User: The target is a lipocalin-like domain-containing protein from Spirosoma, and the binder is a nanobody.

Target sequence: MTMKTSFYLLVLFGCFWACSRSTDDATIPPLDDTKNVTASLNDSVWYGHGVASRVSPLVNGDCGKNRFNLSISNALPYPKGLRQAAPSICAGPCDRTQYLSFEKVPLAVGKYDIASLNTCASTPLTGVNYGLIVGGDAVFSSYIAKEPASGWIEITKADTVANVLEGKFEVTLVSRSDNSTATARFRNGLFSLGLTK

Starting nanobody: QVQLVESGGGLVQAGGSLRLSCAASGSTSNILFTGWYRQAPGKQRELVAAIFHNGFPIYGDFVKGRFTISRGNAKNTVYLQMNSLSVEDTAVYYCAALTYGPDKSDRFYWGQGTQVTVSS

Predicted structure:
């Protein structure tokens, strides 16, 4: 009698976890060496190749003490509504370059508000920056963490012997242009990548 | 307010190498990235490589590890080392730079271009 009840409970918990995770994440590709960052951007699947690199020891004060930059790039189709109005003539196989950077993140397990990263940023940049570059015309659309900044980055693993970083993020960025109200909303950000020098 | 001067183009045999240089002058303190675009006859201009303010490089998919972008010690010069060149790399190569201004104006500046010709 107790063994039957235990089996039912285990099956139910397993099914809930698997079914819930499958339905919520069905369109997000799994992480690998070429897609070591995944997220949703304005409710669309977003992924890329990220690199984490140590901040130069020449940066003075706490902003240079045990910190790294996370930079991500991809060639995914340009998100609708985030590109500047200036036309790109790139239809089809033109380069589409997106980049996302988190600047001077503490190299330690913890959860860091984007507002705290802004304290180490210098105008015109913020602690998180997103840009879209379209080939041909070199159009650049930029999105920044304007105050009051919304979001966070969480470092869940920081193994400086194995040079492995893992973490999560959620951030909402706004157009740097005063003529645009467009926002770039990153949700369910996940990364697992190596730390370089 | 930024001037860009490319050098290092020319004629090279397939499989050969060239190194392009881009020297920036003028109001260079607000350059957010510098890079190269190329345009072959009858084709659209495409990103070859760029290097951002924090040293992060990006490359066009066609590069496939053959080219390397780097920044000189003085920070006003950017280099493109081009190896394993093929006929498909024949194009005019343009240096480009994006600046952010304190007045929130974003400006792209372009060099005049340098011809790269790869003979078979």
């Amino acid at each position: 009698m107790t063994m039957k009840t235990s089996f039912y409970l285990l099956v139910l918990f397993g099914c809930f976890w698997a079914c819930s995770r499958s339905t919520d994440d069905a369109t997000i590709p799994p992480l690998d060496d070429t897609k070591n960052v995944t997220a949703s951007l304005n409710d669309s699947v977003w992924y890329g190749h990220g690199v984490a690199s140590r901040v130069s020891p020449l940066v003075n004060g706490d902003c240079g003490k045990n910190r790294f930059n996370l930079s991500i790039s991809n060639a995914l189709p340009y998100p609708k509504g985030l590109r500047q109005a200036a036309p790109s003539i790139c239809a089809g196989p033109c380069d589409r370059t997106q980049y996302l950077s988190f600047e001077k993140v503490p190299l330690a397990v913890g959860k860091y508000d984007i507002a705290s990263l802004n304290t180490c940023a210098s105008t015109p940049l913020t602690g998180v920056n997103y840009g879209l570059i379209v080939g041909g015309d070199a159009v650049f659309s930029s999105y920044i963490a304007k105050e009051p900044a919304s979001g966070w980055i969480e470092i869940t693993k920081a193994d400086t012997v194995a040079n492995v970083l893992e973490g999560k993020f959620e951030v909402t960025l706004v157009s740097r242009s005063d003529n645009s109200t467009a926002t770039a909303r990153f949700r369910n950000g996940l990364f697992s990548l190596g730390l370089t020098k | 307010q930024v001037q860009l001067v490319e050098s290092g183009g020319g004629l090279v045999q397939a499989g050969g190498s060239l190194r392009l240089s881009c020297a920036a002058s003028g109001s260079t303190s607000n350059i957010l990235f510098t890079g190269w675009y190329r345009q072959a006859p009858g084709k659209q201009r495409e990103l070859v490589a760029a290097i951002f303010h924090n040293g992060f490089p990006i490359y066009g998919d066609f590069v496939k590890g053959r080219f390397t972008i780097s920044r000189g010690n003085a920070k006003n010069t950017v280099y493109l080392q081009m190896n394993s060149l093929s006929v498909e790399d024949t194009a005019v190569y343009y240096c480009a730079a994006l600046t952010y201004g304190p007045d929130k104006s974003d400006r792209f500046y372009w060099g005049q271009g340098t011809q790269v010709t790869v003979s078979s």

Where do they meet?

Expert: The site lies largely on the target's strands, including Y99, I133, A138 and F140, with loop residues such as L125, E103, R176 and D178 alongside. All structures and binding outcomes here are computed, and none is measured. Numbering runs sequentially along each chain, without an antibody scheme. Each nanobody variant is built on and compared with the incumbent, the best design so far.

User: What do F52Y, Y100W and F108V do together?

Expert: Binder F52 rests on target Y99 and I133, Y100 on target P124, L125 and R176, and F108 on target A138. The variant ranks far worse. It has no reliable pose, and the blame cannot be divided.

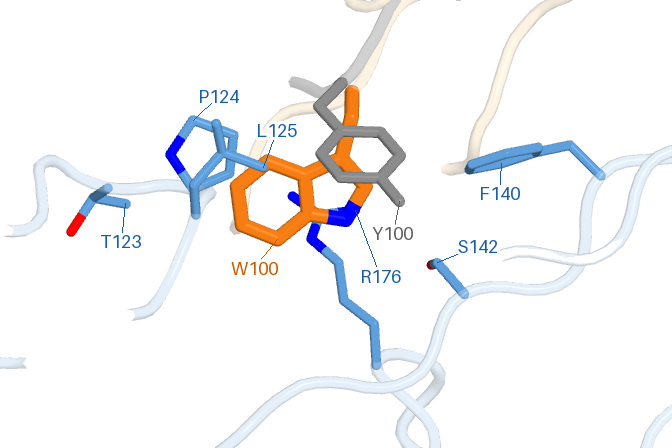
Y100W is overlaid on the incumbent's pose near target P124, L125 and R176, with the old side chain gray, the new orange and the target blue. Each close-up shows one of several predicted models, with close polar atoms joined by dashes; the text follows the consensus of the predictions, so the two can differ.

User: And H53E, F56L and K104H?

Expert: In CDR2, H53 touches target L125 and F56 covers target V51, S71, I72 and S73; in CDR3, K104 forms a salt bridge with target D178. Predicted binding is far worse, with no dependable pose. Lost aromatic surface or charge pairing could contribute.

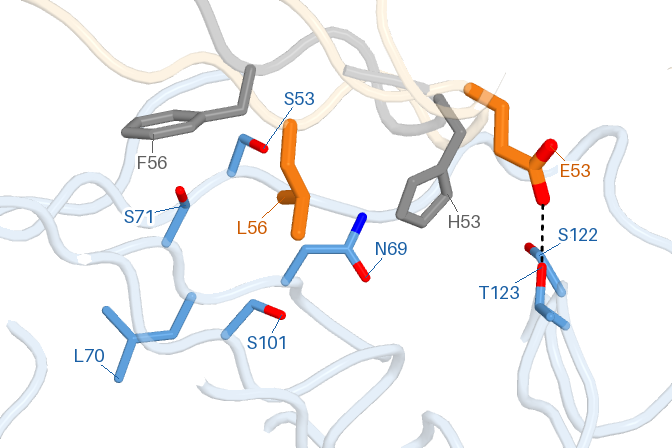
F56L and H53E appear with target N69, S71 and T123.

User: What about F52M alone?

Expert: This replaces the CDR2 ring lying against target Y99 and I133. It is computed to be strongly unfavorable. The pose is uncertain, but flexible methionine may be a poor substitute for a flat, rigid face.

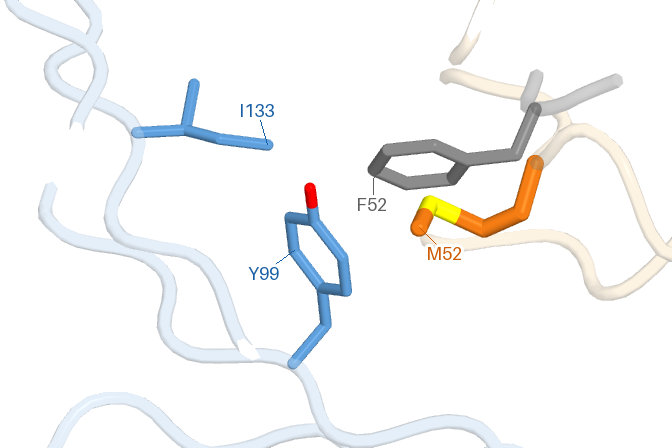
F52M is shown beside target Y99 and I133.

User: And Y100M alone?

Expert: Y100, in CDR3, lies against target P124, L125 and R176. Methionine ranks far lower and leaves the binder's placement unclear. Proline and arginine often stack against aromatic rings, which may be what is lost.

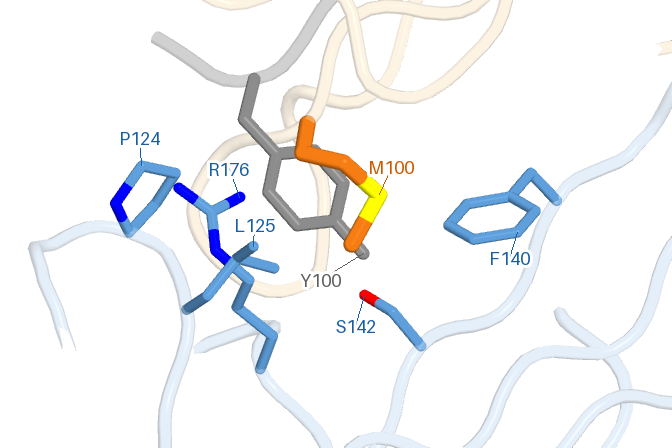
Y100M is overlaid on the incumbent's pose near target P124, L125 and R176.

User: Suppose Y100M comes with H53R and T99V?

Expert: Binder H53 and Y100 both touch target L125, while T99 has no steady partner. This also ranks far worse, without a credible pose. The added substitutions do not rescue Y100M.

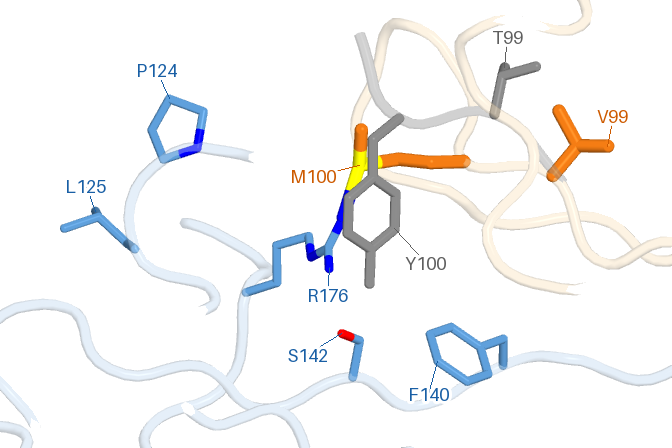
Y100M and T99V appear with target P124, F140 and R176.

User: How about F52V, L98H and G101Y?

Expert: Binder F52 meets target Y99 and I133, L98 meets target F140, and G101 grazes target R176. The set is predicted to be very harmful. No clear pose emerges; weakened hydrophobic packing is one possible cause.

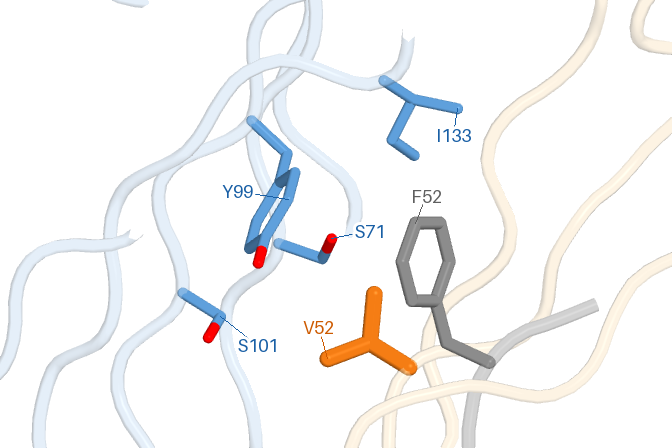
F52V is shown with target Y99, S101 and I133.

User: What does F33D do?

Expert: F33, in CDR1, leans on target I133. The variant is predicted to bind far worse. Its pose is unresolved, but burying a carboxylate against a nonpolar side chain would probably be costly.

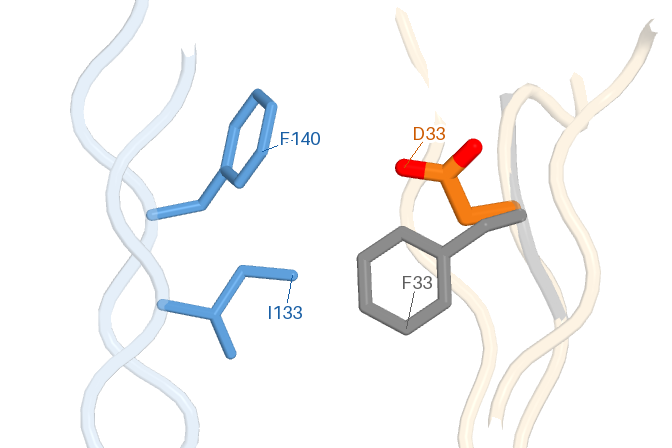
F33D is overlaid on the incumbent's pose beside target I133 and F140.

User: And L32F next door?

Expert: Binder L32 touches target L125. This variant ranks better and becomes the incumbent. F32 sits against target Y99 and F140, while binder N54 gains a hydrogen bond to that tyrosine and binder F56 gains contact with it. The ring plausibly links the target's aromatics and helps seat CDR2.

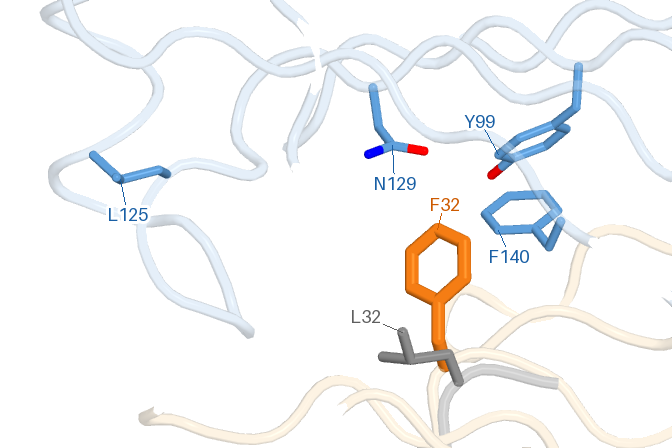
L32F appears among target Y99, L125, N129 and F140.

User: With F32 carried forward, what about F56W, L98I and F108V?

Expert: Binder F56 spans the target strands around S71 and Y99, L98 touches target F140, and F108 touches target A138. The combination ranks far lower. All three stay hydrophobic, suggesting that shape matters, though there is no trustworthy pose to check.

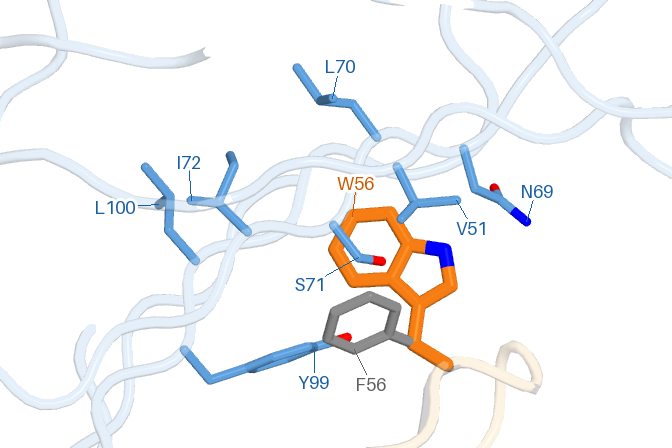
F56W is overlaid on the incumbent's pose near target V51, S71 and Y99.

User: And F33L, F56M and F108H?

Expert: These phenylalanines contact, respectively, target I133 and F140, the patch around target S71, and target A138. The variant is predicted to bind worse. The pose shifts: L33 keeps only target I133, H108 stays on target A138, and M56 slides toward target N69 and E103. Binder P57 gains a backbone hydrogen bond to target S71, but binder L47, H53 and N54 lose hydrogen bonds to target D95, E103 and Y99. The original rings may together hold the binder in register.

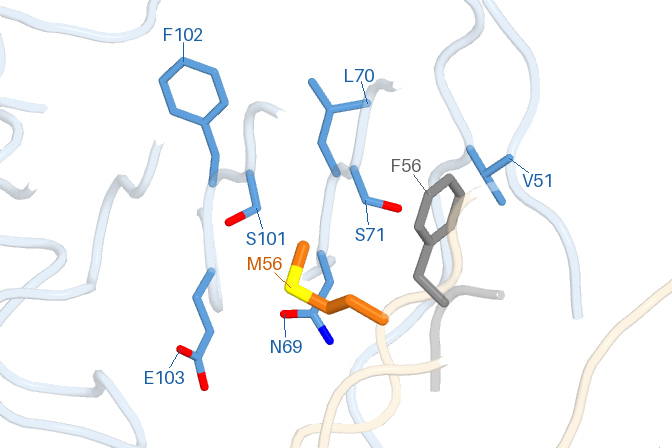
F56M is shown with target N69, S71, S101 and E103.

User: What happens with Y100R, K104H and F108I?

Expert: Binder Y100 now touches target F140 and R176 and hydrogen-bonds to target S142. K104 pairs with target D178, though near the like-charged target K146, and F108 meets target A138. The result ranks far worse and lacks a settled pose. An arginine beside target R176 could be repelled, but that effect is not isolated.

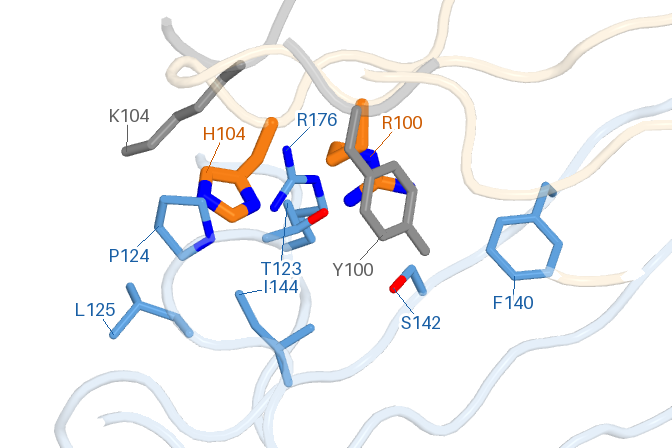
Y100R and K104H are overlaid on the incumbent's pose near target F140, S142 and R176.

User: And F108Y by itself?

Expert: This adds a hydroxyl to the CDR3 ring on target A138. It is predicted to be very harmful. Y108 still touches the same alanine, so the contacts do not explain the drop.

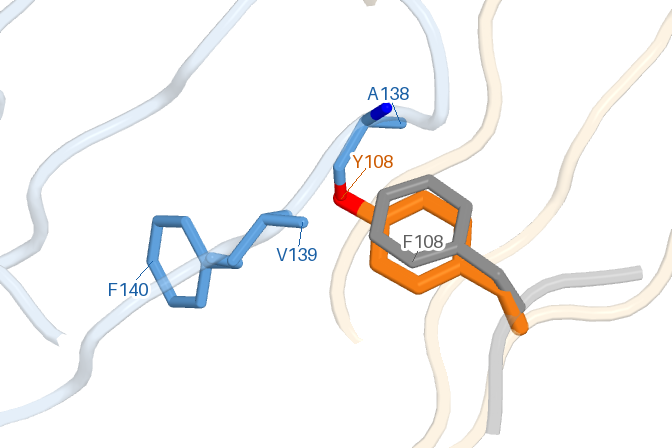
F108Y appears beside target A138, V139 and F140.

User: How does D106E fare?

Expert: D106, in CDR3, makes a salt bridge with target R176. Glutamate ranks far lower, with no reliable placement. Since the charge is unchanged, its extra length may spoil the geometry.

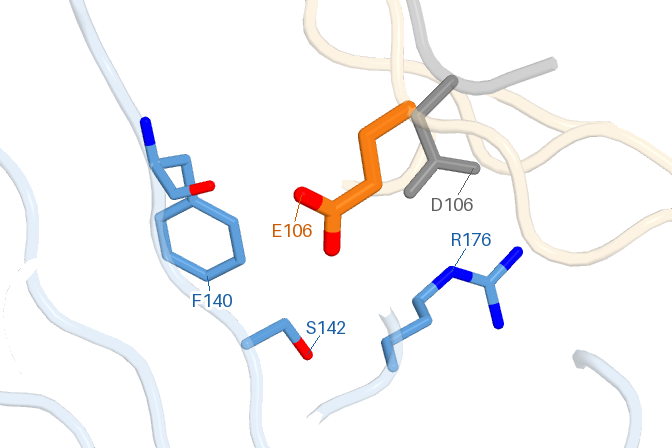
D106E is overlaid on the incumbent's pose near target S142 and R176.

User: What about F33V, D106Y and F108L?

Expert: Binder F33 contacts target I133 and F140, D106 pairs with target R176, and F108 rests on target A138. Together the substitutions are computed to be highly unfavorable, and the pose is uncertain. Losing either ring or the charge could be responsible.

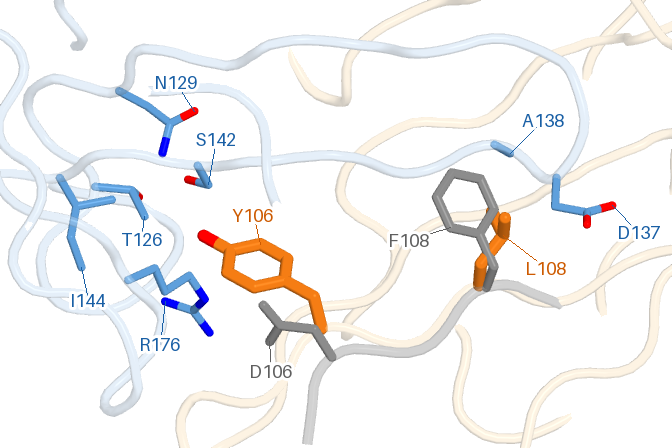
D106Y and F108L are overlaid on the incumbent's pose near target A138 and R176.

User: And L98Y, G101T and S105N?

Expert: Within CDR3, L98 touches target F140, the G101 backbone hydrogen-bonds to target R176, and S105 has no steady contact. The variant ranks higher, and all three substitutions enter the incumbent. Y98 and T101 keep those same contacts, and N105 gains none. Aromatic packing or a stiffer loop might help, but the contacts single out no cause.

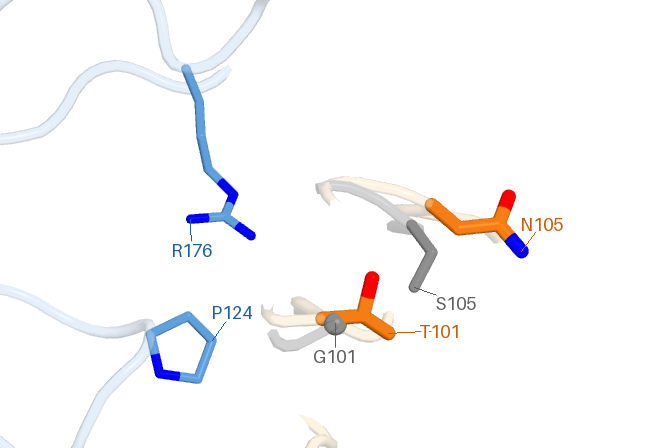
G101T and S105N are shown with target P124 and R176.

User: On that background, what does F56Y do?

Expert: Binder F56 covers target V51, S71, I72, S73 and Y99. Tyrosine is predicted to bind far worse. The nanobody takes a different pose, with Y56 on target A86 and I89, perhaps because the original patch cannot accommodate the hydroxyl.

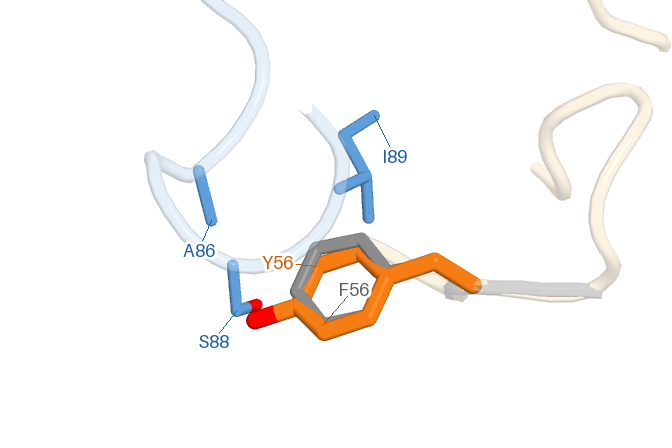
F56Y appears near target A86, S88 and I89, with the incumbent overlaid on the variant's pose.

User: And Y98R?

Expert: Binder Y98 lies against target F140. Arginine ranks far worse and yields no dependable pose. A flexible, charged side chain probably suits this nonpolar contact less than leucine or tyrosine does.

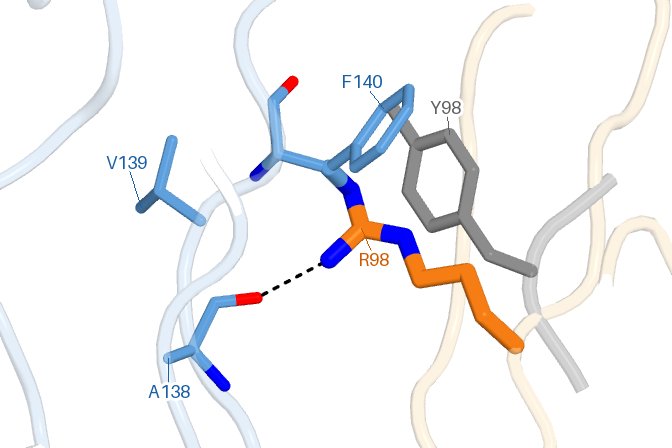
Y98R is shown beside target A138, V139 and F140.

User: What about F56T, Y100F and D106G?

Expert: Binder F56 covers the patch around target S71, Y100 touches target P124, F140 and R176 and hydrogen-bonds to target S142, and D106 pairs with target R176. The variant ranks far lower, its pose unresolved. A ring, a hydroxyl and a charge vanish together, and any could matter.

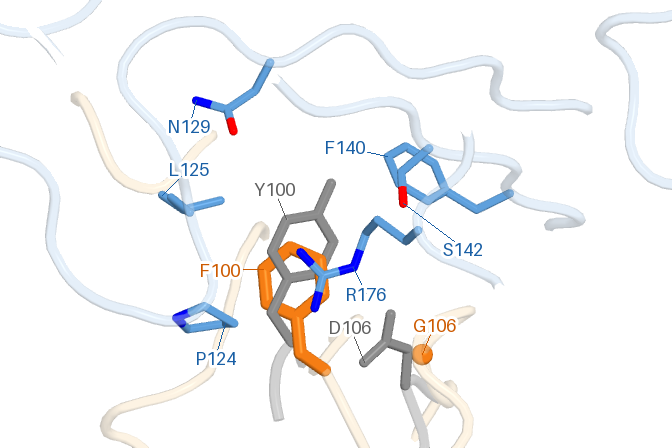
Y100F and D106G appear with target F140, S142 and R176.

User: Which design ranks highest overall?

Expert: The one carrying L32F, L98Y, G101T and S105N. It is predicted to bind far better than the start, with a confidently modelled interface.

Its sequence: QVQLVESGGGLVQAGGSLRLSCAASGSTSNIFFTGWYRQAPGKQRELVAAIFHNGFPIYGDFVKGRFTISRGNAKNTVYLQMNSLSVEDTAVYYCAAYTYTPDKNDRFYWGQGTQVTVSS

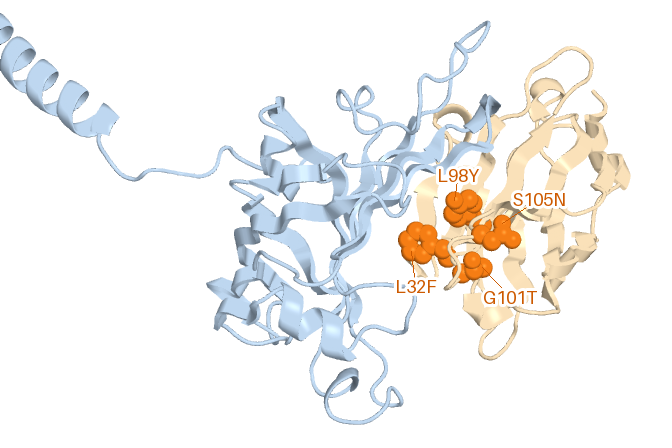
The whole complex shows the target pale blue and the binder pale orange, with the side chains of L32F, L98Y, G101T and S105N as orange spheres.

User: What does this target want from a binder?

Expert: The predictions favor aromatic rings across its strands: binder F32 and F52 on target Y99, F33 on target I133, F56 around target S71, and F108 on target A138. Target F140 is a hub, touched by binder F32, F33, Y98, Y100 and F108, though Y98 is favored only as part of a set with T101 and N105.

Around this core, they favor matched polar groups. Binder H53 and N54 hydrogen-bond to target E103 and Y100 to target S142, while binder K104 and D106 pair with target D178 and R176, respectively.

They argue against methionine at binder positions 52 and 100, aspartate at 33 and arginine at 98. Even conservative substitutions can be strongly disfavored, so the predictions support phenylalanine over tyrosine at 56 and 108, and aspartate over glutamate at 106.